# Substitutions in an antibody Fv against an HTH hxlR-type domain-containing protein

The binder, an antibody Fv, covers a surface of the HTH hxlR-type domain-containing protein formed by two helical segments, their adjoining loops and a neighbouring pair of strands. The helices expose a mixture of hydrophobic, small and basic residues, and the strands carry several charged side chains.

Target sequence: MERSYQLDCPVARTLNLIGERWTLLILRDFFIKGEVQRFGDLEASLSGITPALLSARLKDLENNNLIVRRLYSEHPPRMEYRLTSLGKSLGPILKTVREWGLKHTRR

Starting Fv: VH: QVQLVQSGAEVKKPGASVKVSCRASGYTFTYDEIHWVRQAPGQGLEWMGWSFPGSGIVNYTQKFQGRVTLTTDTSINTAYMELSRLRPDDTAVYYCARRIERKPGISGFDPWGQGTLVTVSS VL: QSVLTQPPSASGSPGQSVTISCTGTSNDIGSYSNRSWYQHHPGKAPKLMIYEVKKRPSGVPDRFSGSKSGNTASLTVSGLQAEDEADYYCNSWFFFTEYVFGGGTKLTVL

The two are predicted to dock like this:
């Protein structure tokens, strides 16, 4: 699946990677709750996301080399996800989003 | 088999810069991160930042932003940490360490270089 | 000073078990699910003992174990031996982009 803005600018290219609904909140969990996350942990944290949508978002993040999937249990086989170095480089962006929210938004 | 070998000890005056090298062997240098950690005398370990030789991504703690430069030279499998505007409290042993990024496996720092003592004194 | 708090010292006699704690701060500062532990003998490089809370790298004896409850990770050294006398540091992913070490714990074998 391709998401593409027709704009050739760095902001548009970045949004093609992280601009879908839920994607930044999934990344937030990697940055706040731990660089390794499991599907069930993300599902529980992100109230209202469907399993199908969470799966699609994780596949997109993996295809864009922002996370990798790995086997953490052989019996039964179980999978977890880890931020790549590229994924970790989004940290300052997410930190700034949080700081802006703290200053300018209300609960 | 996997080794990180660092440059030798340095003595510097306040205001100078130091550049510590970290040569990697035994693995594909561009696949994994190089992190830098220091320990001042009588102090604990302090994480400084990382570089990813595969793409040139770098990240630093806020404390060192503006004074530290992390670079890599993939032609000789070597990472560098340069710290500028040195002060006496920058006296420390500086370590490089690998963090595996592209293979399933260890997510900690392993191995570490032997350390490089940098002494800043007038 | 560090956001990961460790006791400054711990001790035990040979053959005993010792547990070293590493406690993080509130939820707003992040998750501590990715805790690692490093052994540091003076004059040597630090050595990874535990990663991802409880996993041991190859070559680390099984008398070193890790656990976590809430914001507190623990390193337990059972069957204490003289060579276990060292400084022990916990480390965690912290607040978006940083790795942070605890202040360290000097383990003395009596």
């Amino acid at each position: 699946m391709e998401r593409s803005y027709q704009l050739d600018c760095p902001v548009a290219r970045t949004l093609n990677l992280i601009g879908e609904r839920w994607t930044l909140l999934i990344l937030r969990d990697f940055f706040i709750k731990g660089e390794v996350q499991r599907f069930g942990d993300l599902e529980a944290s992100l109230s209202g996301i469907t399993p199908a949508l969470l799966s699609a978002r994780l596949k997109d993040l993996e295809n864009n080399n922002l996370i990798v999937r790995r086997l953490y249990s052989e019996h039964p086989p179980r999978m977890e996800y880890r931020l790549t170095s590229l994924g970790k480089s989004l940290g300052p962006i997410l930190k700034t989003v949080r700081e802006w929210g703290l200053k300018h938004t209300r609960r | 088999q996997v080794q990180l070998v660092q440059s030798g000890a340095e003595v510097k005056k306040p205001g100078a810069s130091v550049k510590v090298s970290c040569r990697a062997s035994g693995y594909t240098f561009t696949y994994d991160e190089i992190h830098w950690v220091r320990q001042a005398p009588g102090q604990g370990l302090e994480w400084m930042g990382w570089s990813f030789p595969g793409s040139g991504i770098v990240n630093y703690t806020q404390k060192f932003q503006g004074r530290v430069t992390l670079t890599t030279d993939t032609s000789i499998n070597t990472a560098y940490m340069e710290l500028s505007r040195l002060r006496p409290d920058d006296t420390a042993v500086y370590y490089c360490a690998r963090r595996i990024e592209r293979k399933p496996g260890i997510s900690g720092f392993d191995p570490w270089g032997q350390g490089t003592l940098v002494t800043v004194s007038s | 000073q560090s956001v990961l708090t460790q006791p400054p010292s711990a001790s035990g006699s040979p053959g005993q078990s010792v547990t070293i704690s590493c406690t993080g701060t509130s939820n707003d500062i992040g998750s501590y699910s990715n805790r690692s532990w490093y052994q540091h003998h003076p004059g040597k490089a630090p050595k990874l003992m535990i990663y991802e809370v409880k996993k041991r790298p190859s070559g680390v004896p099984d008398r070193f174990s890790g656990s976590k409850s809430g914001n507190t990770a623990s390193l337990t050294v059972s069957g204490l031996q003289a060579e276990d006398e060292a400084d022990y540091y916990c480390n965690s992913w912290f607040f978006f982009t940083e790795y942070v070490f605890g202040g360290g714990t000097k383990l003395t074998v009596l």

All complexes described here are computed models, and the binding outcomes drawn from them are predictions rather than measurements. The prefixes H: and L: mark the binder's heavy and light chains, and target residues have no prefix. Numbering is sequential along each chain and follows no antibody scheme. Each round modifies the best design so far, called the template, and is compared with it.

## Round 1: H:Ser55 to Tyr, H:Glu101 to Asp, L:Asp28 to Glu, L:Phe96 to Tyr

With these four substitutions, predicted binding is much stronger than for the starting design. In CDR-H2, H:Ser55 has no stable contact, whereas tyrosine hydrogen-bonds to Asn65 and lies against Leu86. In CDR-H3, H:Asp101 keeps the glutamate's contacts with Thr84 and Ser85, adding a hydrogen bond to the Ser85 side chain and another from its own backbone to Arg82.

L:Glu28 preserves the salt bridge to Arg98. L:Tyr96 occupies the same site as phenylalanine, among Phe31, Ile32, Gly91, Leu94, Lys95 and Arg98. Elsewhere, L:Tyr32 gains contacts with Phe30, Phe31 and Ile32, while hydrogen bonds from L:Trp93 to Phe31 and from L:Tyr99 to Glu35 disappear. The gain cannot be assigned to any single substitution, and all four pass into the new template.

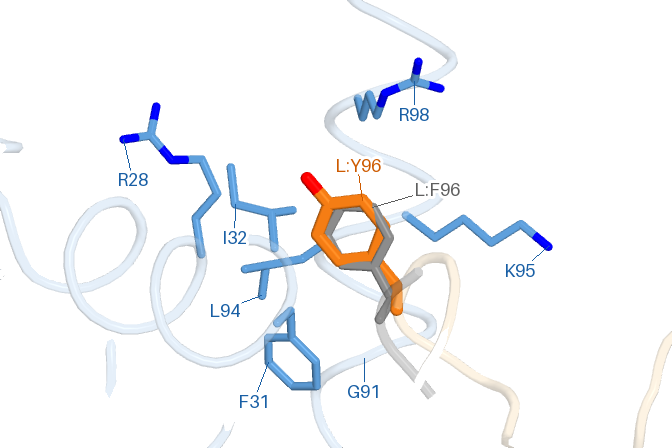
L:Phe96 to Tyr, with the old side chain in gray, the new one in orange and target residues, including Phe31, Ile32, Leu94 and Arg98, in blue. Dashes in these pictures mark polar contacts in a single prediction; the text follows the consensus of the predictions, so the two can differ.

## Round 2: H:Phe52 to Gly, H:Tyr55 to Trp, H:Arg99 to Asn, H:Asp101 to Glu

This combination comes out behind in the prediction. Glycine removes the ring that rests on Ser85, and tryptophan touches Asn65 and Leu86 without the tyrosine's hydrogen bond. H:Asn99 gives up the salt bridge to Glu35, while H:Glu101 still hydrogen-bonds to Ser85 but no longer to Arg82. H:Glu33 also loses its bond to Ser85. Any of these losses may contribute.

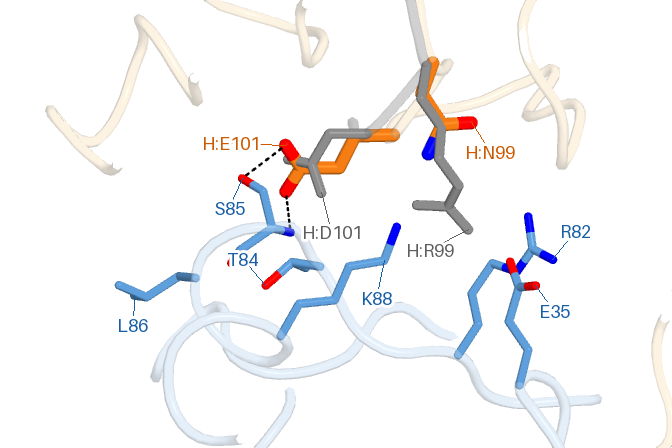
H:Asp101 to Glu and H:Arg99 to Asn, shown with Glu35, Arg82, Thr84, Ser85 and Lys88.

## Round 3: H:Glu33 to Asn

Predicted binding is much weaker when H:Glu33 becomes asparagine. The glutamate, in CDR-H1, hydrogen-bonds to Ser85 and forms a salt bridge with Lys88. A shorter, neutral amide probably cannot serve both partners, although the variant's placement is too uncertain for its contacts to be described.

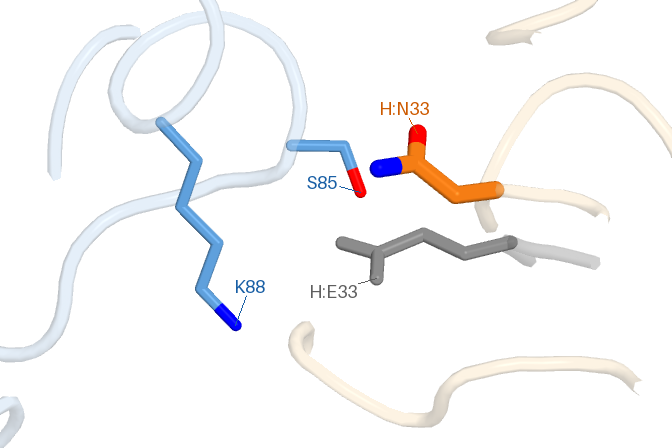
H:Glu33 to Asn, shown with Ser85 and Lys88.

## Round 4: L:Tyr99 to Met

Methionine in place of L:Tyr99 falls far behind in the prediction. The tyrosine, in CDR-L3, hydrogen-bonds to Lys88, whereas methionine makes no lasting contact. The likely cost is the missing hydroxyl, for which a thioether is a poor substitute.

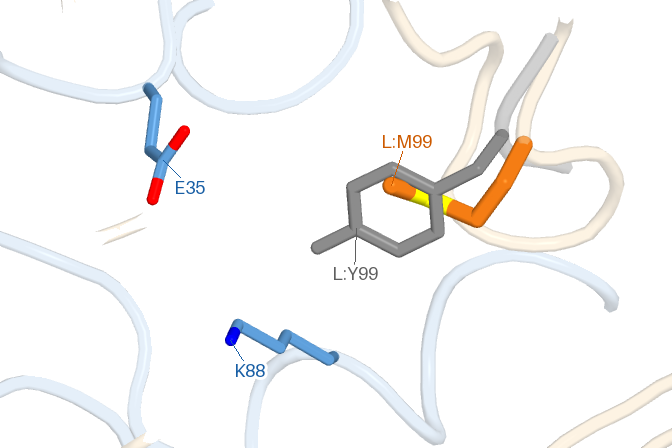
L:Tyr99 to Met, with Glu35 and Lys88 drawn.

## Round 5: L:Tyr99 to Val

Valine at the same position also gives much weaker predicted binding. The bond to Lys88 is again absent, and L:Tyr32 loses its contacts with Phe30, Phe31 and Ile32. Neither a flexible nor a branched hydrophobic residue replaces tyrosine, suggesting that both its reach and its polar tip matter.

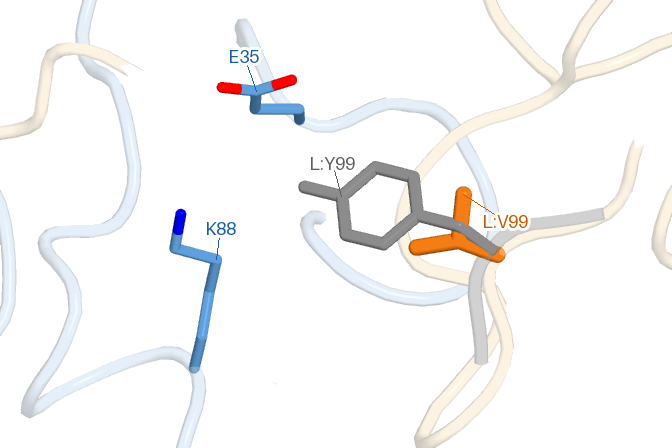
L:Tyr99 to Val, with Glu35 and Lys88 drawn.

## Round 6: H:Arg102 to Glu

Changing H:Arg102 to glutamate weakens predicted binding. The arginine only grazes Asn65, Val68 and Arg82, and glutamate does much the same while also brushing Thr84. These marginal contacts do not explain the result.

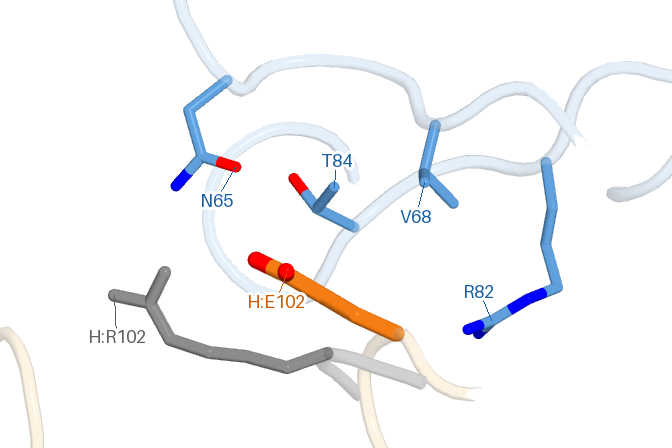
H:Arg102 to Glu near Asn65, Val68, Arg82 and Thr84.

## Round 7: H:Ile57 to Asn

The H:Asn57 variant comes out behind in the prediction. Isoleucine, in CDR-H2, rests against Leu86 and Ser89. Asparagine keeps the Ser89 contact and hydrogen-bonds to the Ser85 backbone but leaves Leu86, and L:Ser33 loses a bond to the Lys33 backbone. The new polar contact apparently does not repay the loss of hydrophobic packing.

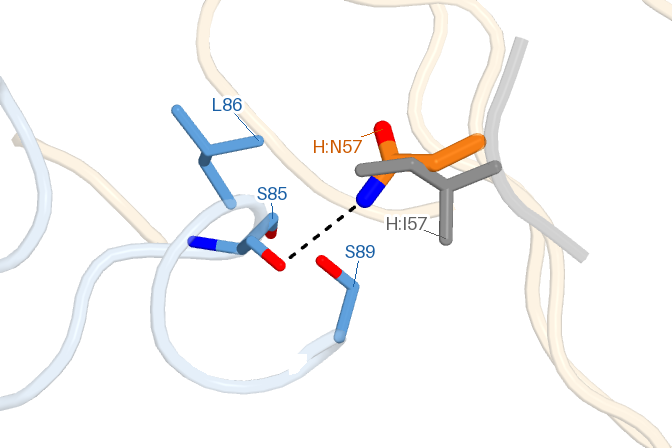
H:Ile57 to Asn beside Ser85, Leu86 and Ser89.

## Round 8: L:Asn34 to Arg

With arginine replacing L:Asn34, predicted binding is much weaker. The asparagine, in CDR-L1, hydrogen-bonds to the Glu35 backbone. Arginine instead meets Val36 and pairs with Glu80, but brings its charge near Arg38 and Arg70. Although L:Tyr96 and L:Tyr99 gain hydrogen bonds, L:Glu28 loses its salt bridge and L:Tyr32 parts from Phe30 and Phe31. Repulsion and a disturbed loop plausibly outweigh the new ion pair.

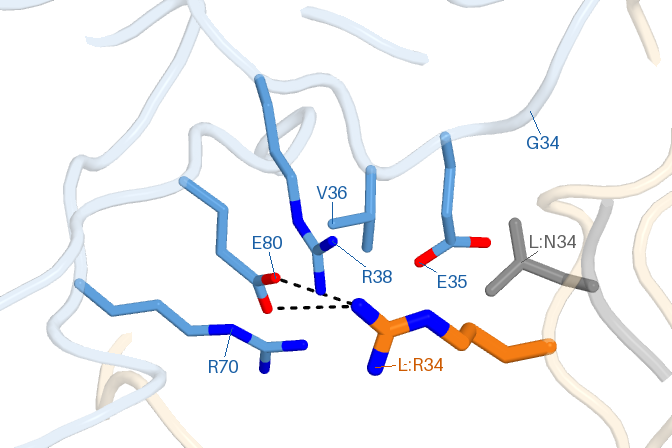
L:Asn34 to Arg among Glu35, Val36, Arg38, Arg70 and Glu80.

## Round 9: H:Ile100 to Glu

Glutamate in place of H:Ile100 comes out ahead in the prediction and joins the template. Either residue hydrogen-bonds to Arg82 through its own backbone, and the added contact lies elsewhere, between H:Pro104 and Val68. The acid may complement the nearby basic strand residues at a distance or alter how CDR-H3 sits, but no direct side-chain contact accounts for the gain.

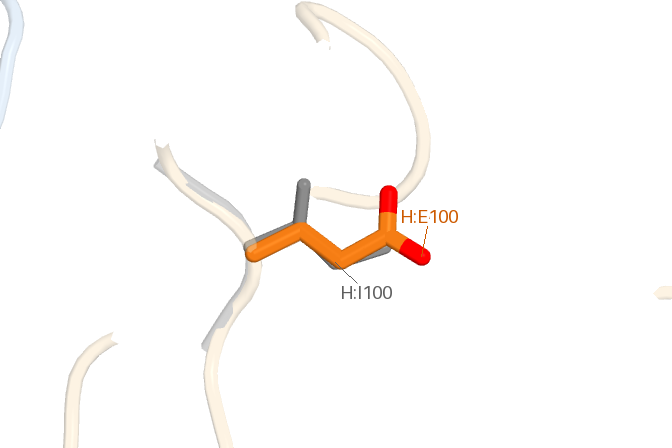
H:Ile100 to Glu, with no target residue close enough to be drawn.

## Round 10: L:Glu28 to Asp

Returning L:Glu28 to aspartate makes predicted binding weaker. The salt bridge to Arg98 gives way to a glancing contact with Ile32, and L:Tyr32 separates from Phe30, Phe31 and Ile32. Aspartate does reach Arg98 in the starting design, so the extra methylene may allow the bridge and the L:Tyr32 contacts to coexist. This reversal isolates one substitution from round 1 and supports its value in the present template.

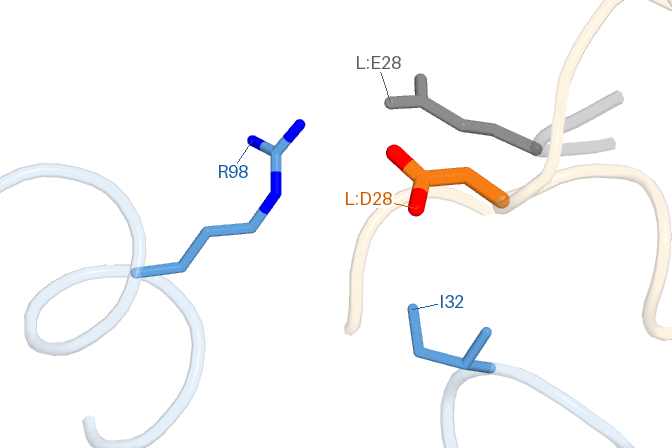
L:Glu28 to Asp, shown with Ile32 and Arg98.

## Round 11: H:Asp101 to Glu, L:Glu52 to Thr, L:Lys55 to Val, L:Tyr96 to Phe

Together, these substitutions leave the design far behind in the prediction. In CDR-L2, valine removes a positive charge near Arg70, but threonine removes the salt bridge to that same arginine. H:Glu101 lacks the aspartate's bond to the Ser85 side chain, while L:Phe96 touches the same residues as tyrosine. Contacts from H:Glu100 to Arg82, H:Pro104 to Val68 and L:Ser33 to Lys33 are also lost. The missing polar interactions are plausible causes, though none is tested alone.

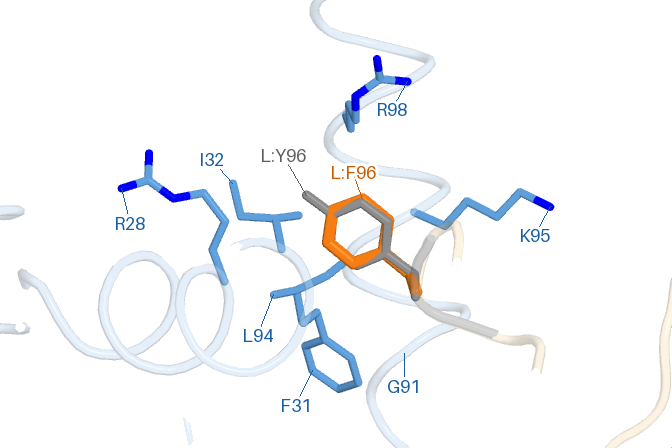
L:Tyr96 to Phe among Phe31, Ile32, Gly91, Leu94, Lys95 and Arg98.

## Round 12: H:Glu100 to Leu, H:Asp101 to Leu, H:Pro104 to Val, H:Gly105 to Asp

Predicted binding is much weaker with this version of CDR-H3. H:Leu100 lacks the backbone bond to Arg82, and H:Leu101 merely brushes Ser85, to which aspartate hydrogen-bonds. Valine does not reproduce the proline's fit against Val68 and Arg70, and H:Asp105, like glycine, stays at the margin of Arg70. The loop appears to loosen as a whole, so individual effects cannot be separated.

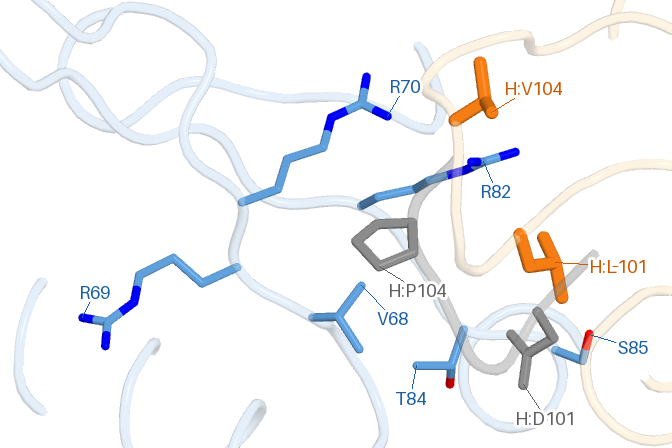
H:Asp101 to Leu and H:Pro104 to Val, shown with Val68, Arg70, Arg82, Thr84 and Ser85.

## Round 13: L:Ile29 to Val

Shortening L:Ile29 to valine leaves predicted binding essentially unchanged. Neither residue makes a persistent target contact, which fits the tolerance of a conservative change, although the backbone bond from H:Glu100 to Arg82 drops out. The template keeps isoleucine.

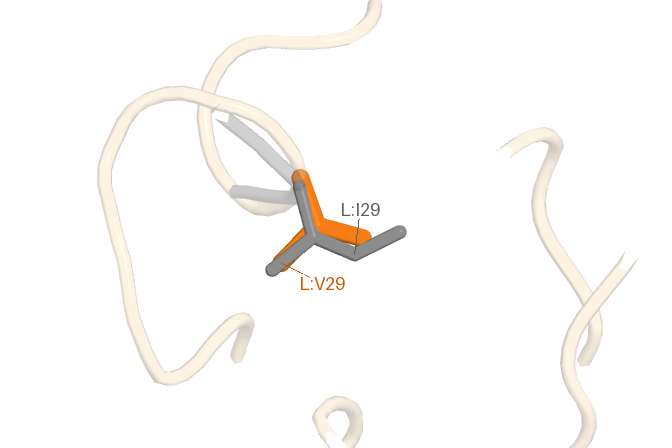
L:Ile29 to Val, with no target residue near enough to appear.

## Round 14: H:Asp101 to Tyr, H:Ile106 to Val, L:Tyr32 to Lys, L:Tyr96 to Leu

The prediction puts this set far behind the template. Before the change, L:Tyr32 lies along Phe31 through Glu35 and bonds to the backbones of Phe30 and Glu35, L:Tyr96 spans the two helices, and H:Asp101 holds Ser85. H:Ile106 only skims Arg82. The variant cannot be positioned reliably, so its contacts are unknown, but altering several well-engaged residues at once is a likely cause.

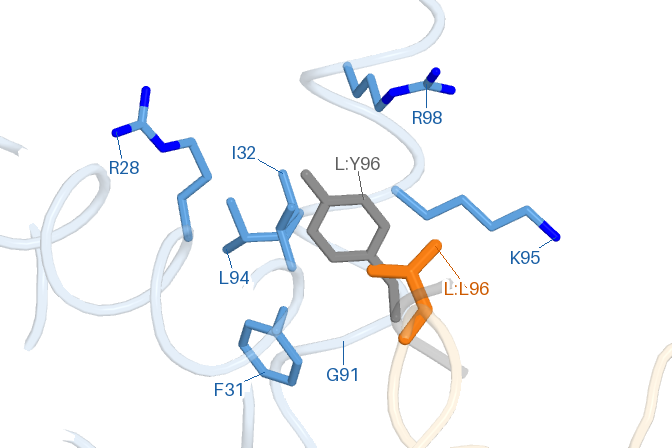
L:Tyr96 to Leu, shown with Phe31, Ile32, Gly91, Leu94, Lys95 and Arg98.

## Round 15: H:Arg99 to Phe

Phenylalanine in place of H:Arg99 yields weaker predicted binding. Arginine pairs with Glu35 despite lying close to Arg82 and Lys88, whereas the ring makes only faint contact with these residues. The salt bridge seems worth the neighbouring repulsion, a reading also consistent with H:Asn99 in round 2.

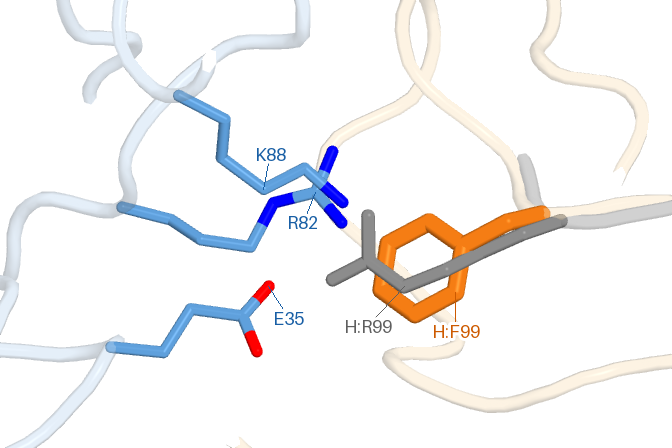
H:Arg99 to Phe near Glu35, Arg82 and Lys88.

## Round 16: L:Trp93 to Leu

Predicted binding becomes much weaker when leucine replaces L:Trp93. The indole, in CDR-L3, lies against both Phe31 and Lys88, but leucine scarcely reaches Phe31. L:Tyr32 and H:Pro104 also lose contacts. New packing by L:Thr97 and L:Tyr99 apparently cannot make up for the broad ring.

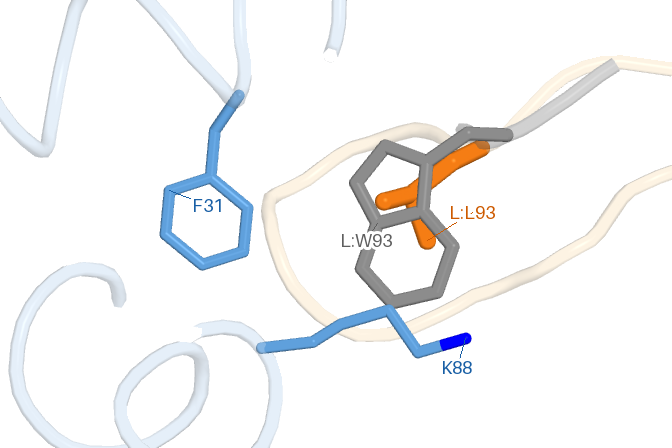
L:Trp93 to Leu beside Phe31 and Lys88.

## Round 17: L:Trp93 to Tyr

Tyrosine at this position likewise comes out far behind in the prediction. It gives up Phe31 and Lys88 and only grazes Glu35. L:Phe94 and L:Phe95 pick up helix contacts, while L:Tyr32 loses Phe30, Phe31 and Ile32. Taken with leucine, this suggests that the site needs the size and shape of an indole, beyond hydrophobicity or aromaticity alone.

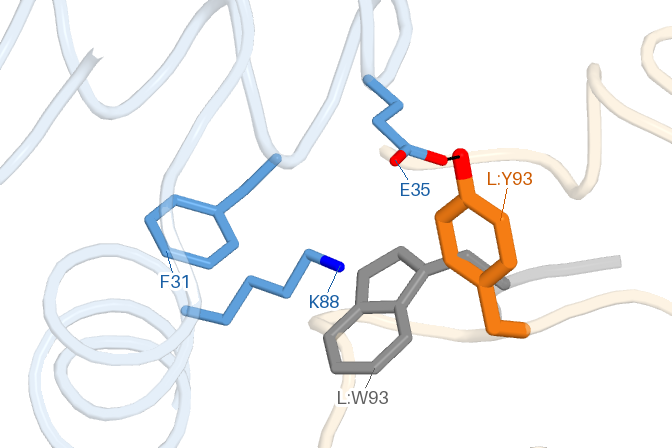
L:Trp93 to Tyr, shown with Phe31, Glu35 and Lys88.

## Round 18: L:Asn34 to Ile

With isoleucine replacing L:Asn34, predicted binding is weaker. In this template the asparagine only lightly contacts Glu35 and Val36, and isoleucine has no consistent partner. L:Tyr32 loses contacts with Phe30, Phe31 and Gly34. Since arginine also disturbs L:Tyr32, the asparagine may act mainly by supporting the conformation of CDR-L1.

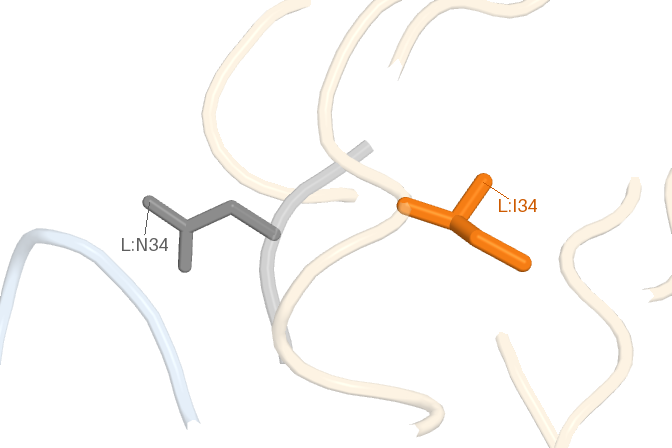
L:Asn34 to Ile, with the old binder superimposed on the new pose and no target residue close enough to be drawn.

## The final design

The best design overall is the template from round 9, carrying H:Ser55 to Tyr, H:Ile100 to Glu, H:Glu101 to Asp, L:Asp28 to Glu and L:Phe96 to Tyr. Its predicted binding is much stronger than that of the starting Fv, and its interface is modelled with confidence.

Final Fv: VH: QVQLVQSGAEVKKPGASVKVSCRASGYTFTYDEIHWVRQAPGQGLEWMGWSFPGYGIVNYTQKFQGRVTLTTDTSINTAYMELSRLRPDDTAVYYCARREDRKPGISGFDPWGQGTLVTVSS VL: QSVLTQPPSASGSPGQSVTISCTGTSNEIGSYSNRSWYQHHPGKAPKLMIYEVKKRPSGVPDRFSGSKSGNTASLTVSGLQAEDEADYYCNSWFFYTEYVFGGGTKLTVL

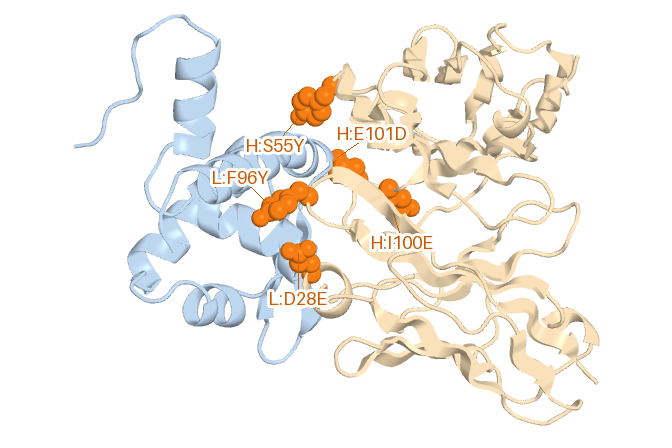
The whole final complex, with the target in pale blue, the binder in pale orange and side chains that differ from the start as orange spheres.

## What the predictions favor

On the helical surface, the predictions favor large aromatic residues around Phe31 and polar partners for Ser85 and Lys88. Single substitutions give the clearest support to the indole of L:Trp93, the phenol of L:Tyr99 and the carboxylate of H:Glu33. They also favor hydrophobic H:Ile57 against Leu86, basic H:Arg99 opposite Glu35 and the longer acid, L:Glu28, opposite Arg98.

L:Tyr32 and L:Tyr96 cover Phe31 and Ile32, H:Tyr55 reaches Asn65, H:Asp101 bonds to Ser85, and H:Pro104 and L:Glu52 meet Arg70, although these positions are varied only in combination. At the periphery, the predictions prefer acidic H:Glu100, basic H:Arg102 and small, polar L:Asn34, so no simple rule of added negative charge applies.

The changes to avoid are shrinking the central aromatic residues, removing partners of Ser85 and Lys88, and disturbing the fit of L:Tyr32. In these models, a new hydrogen bond or salt bridge is no assurance of a gain when it displaces existing contacts.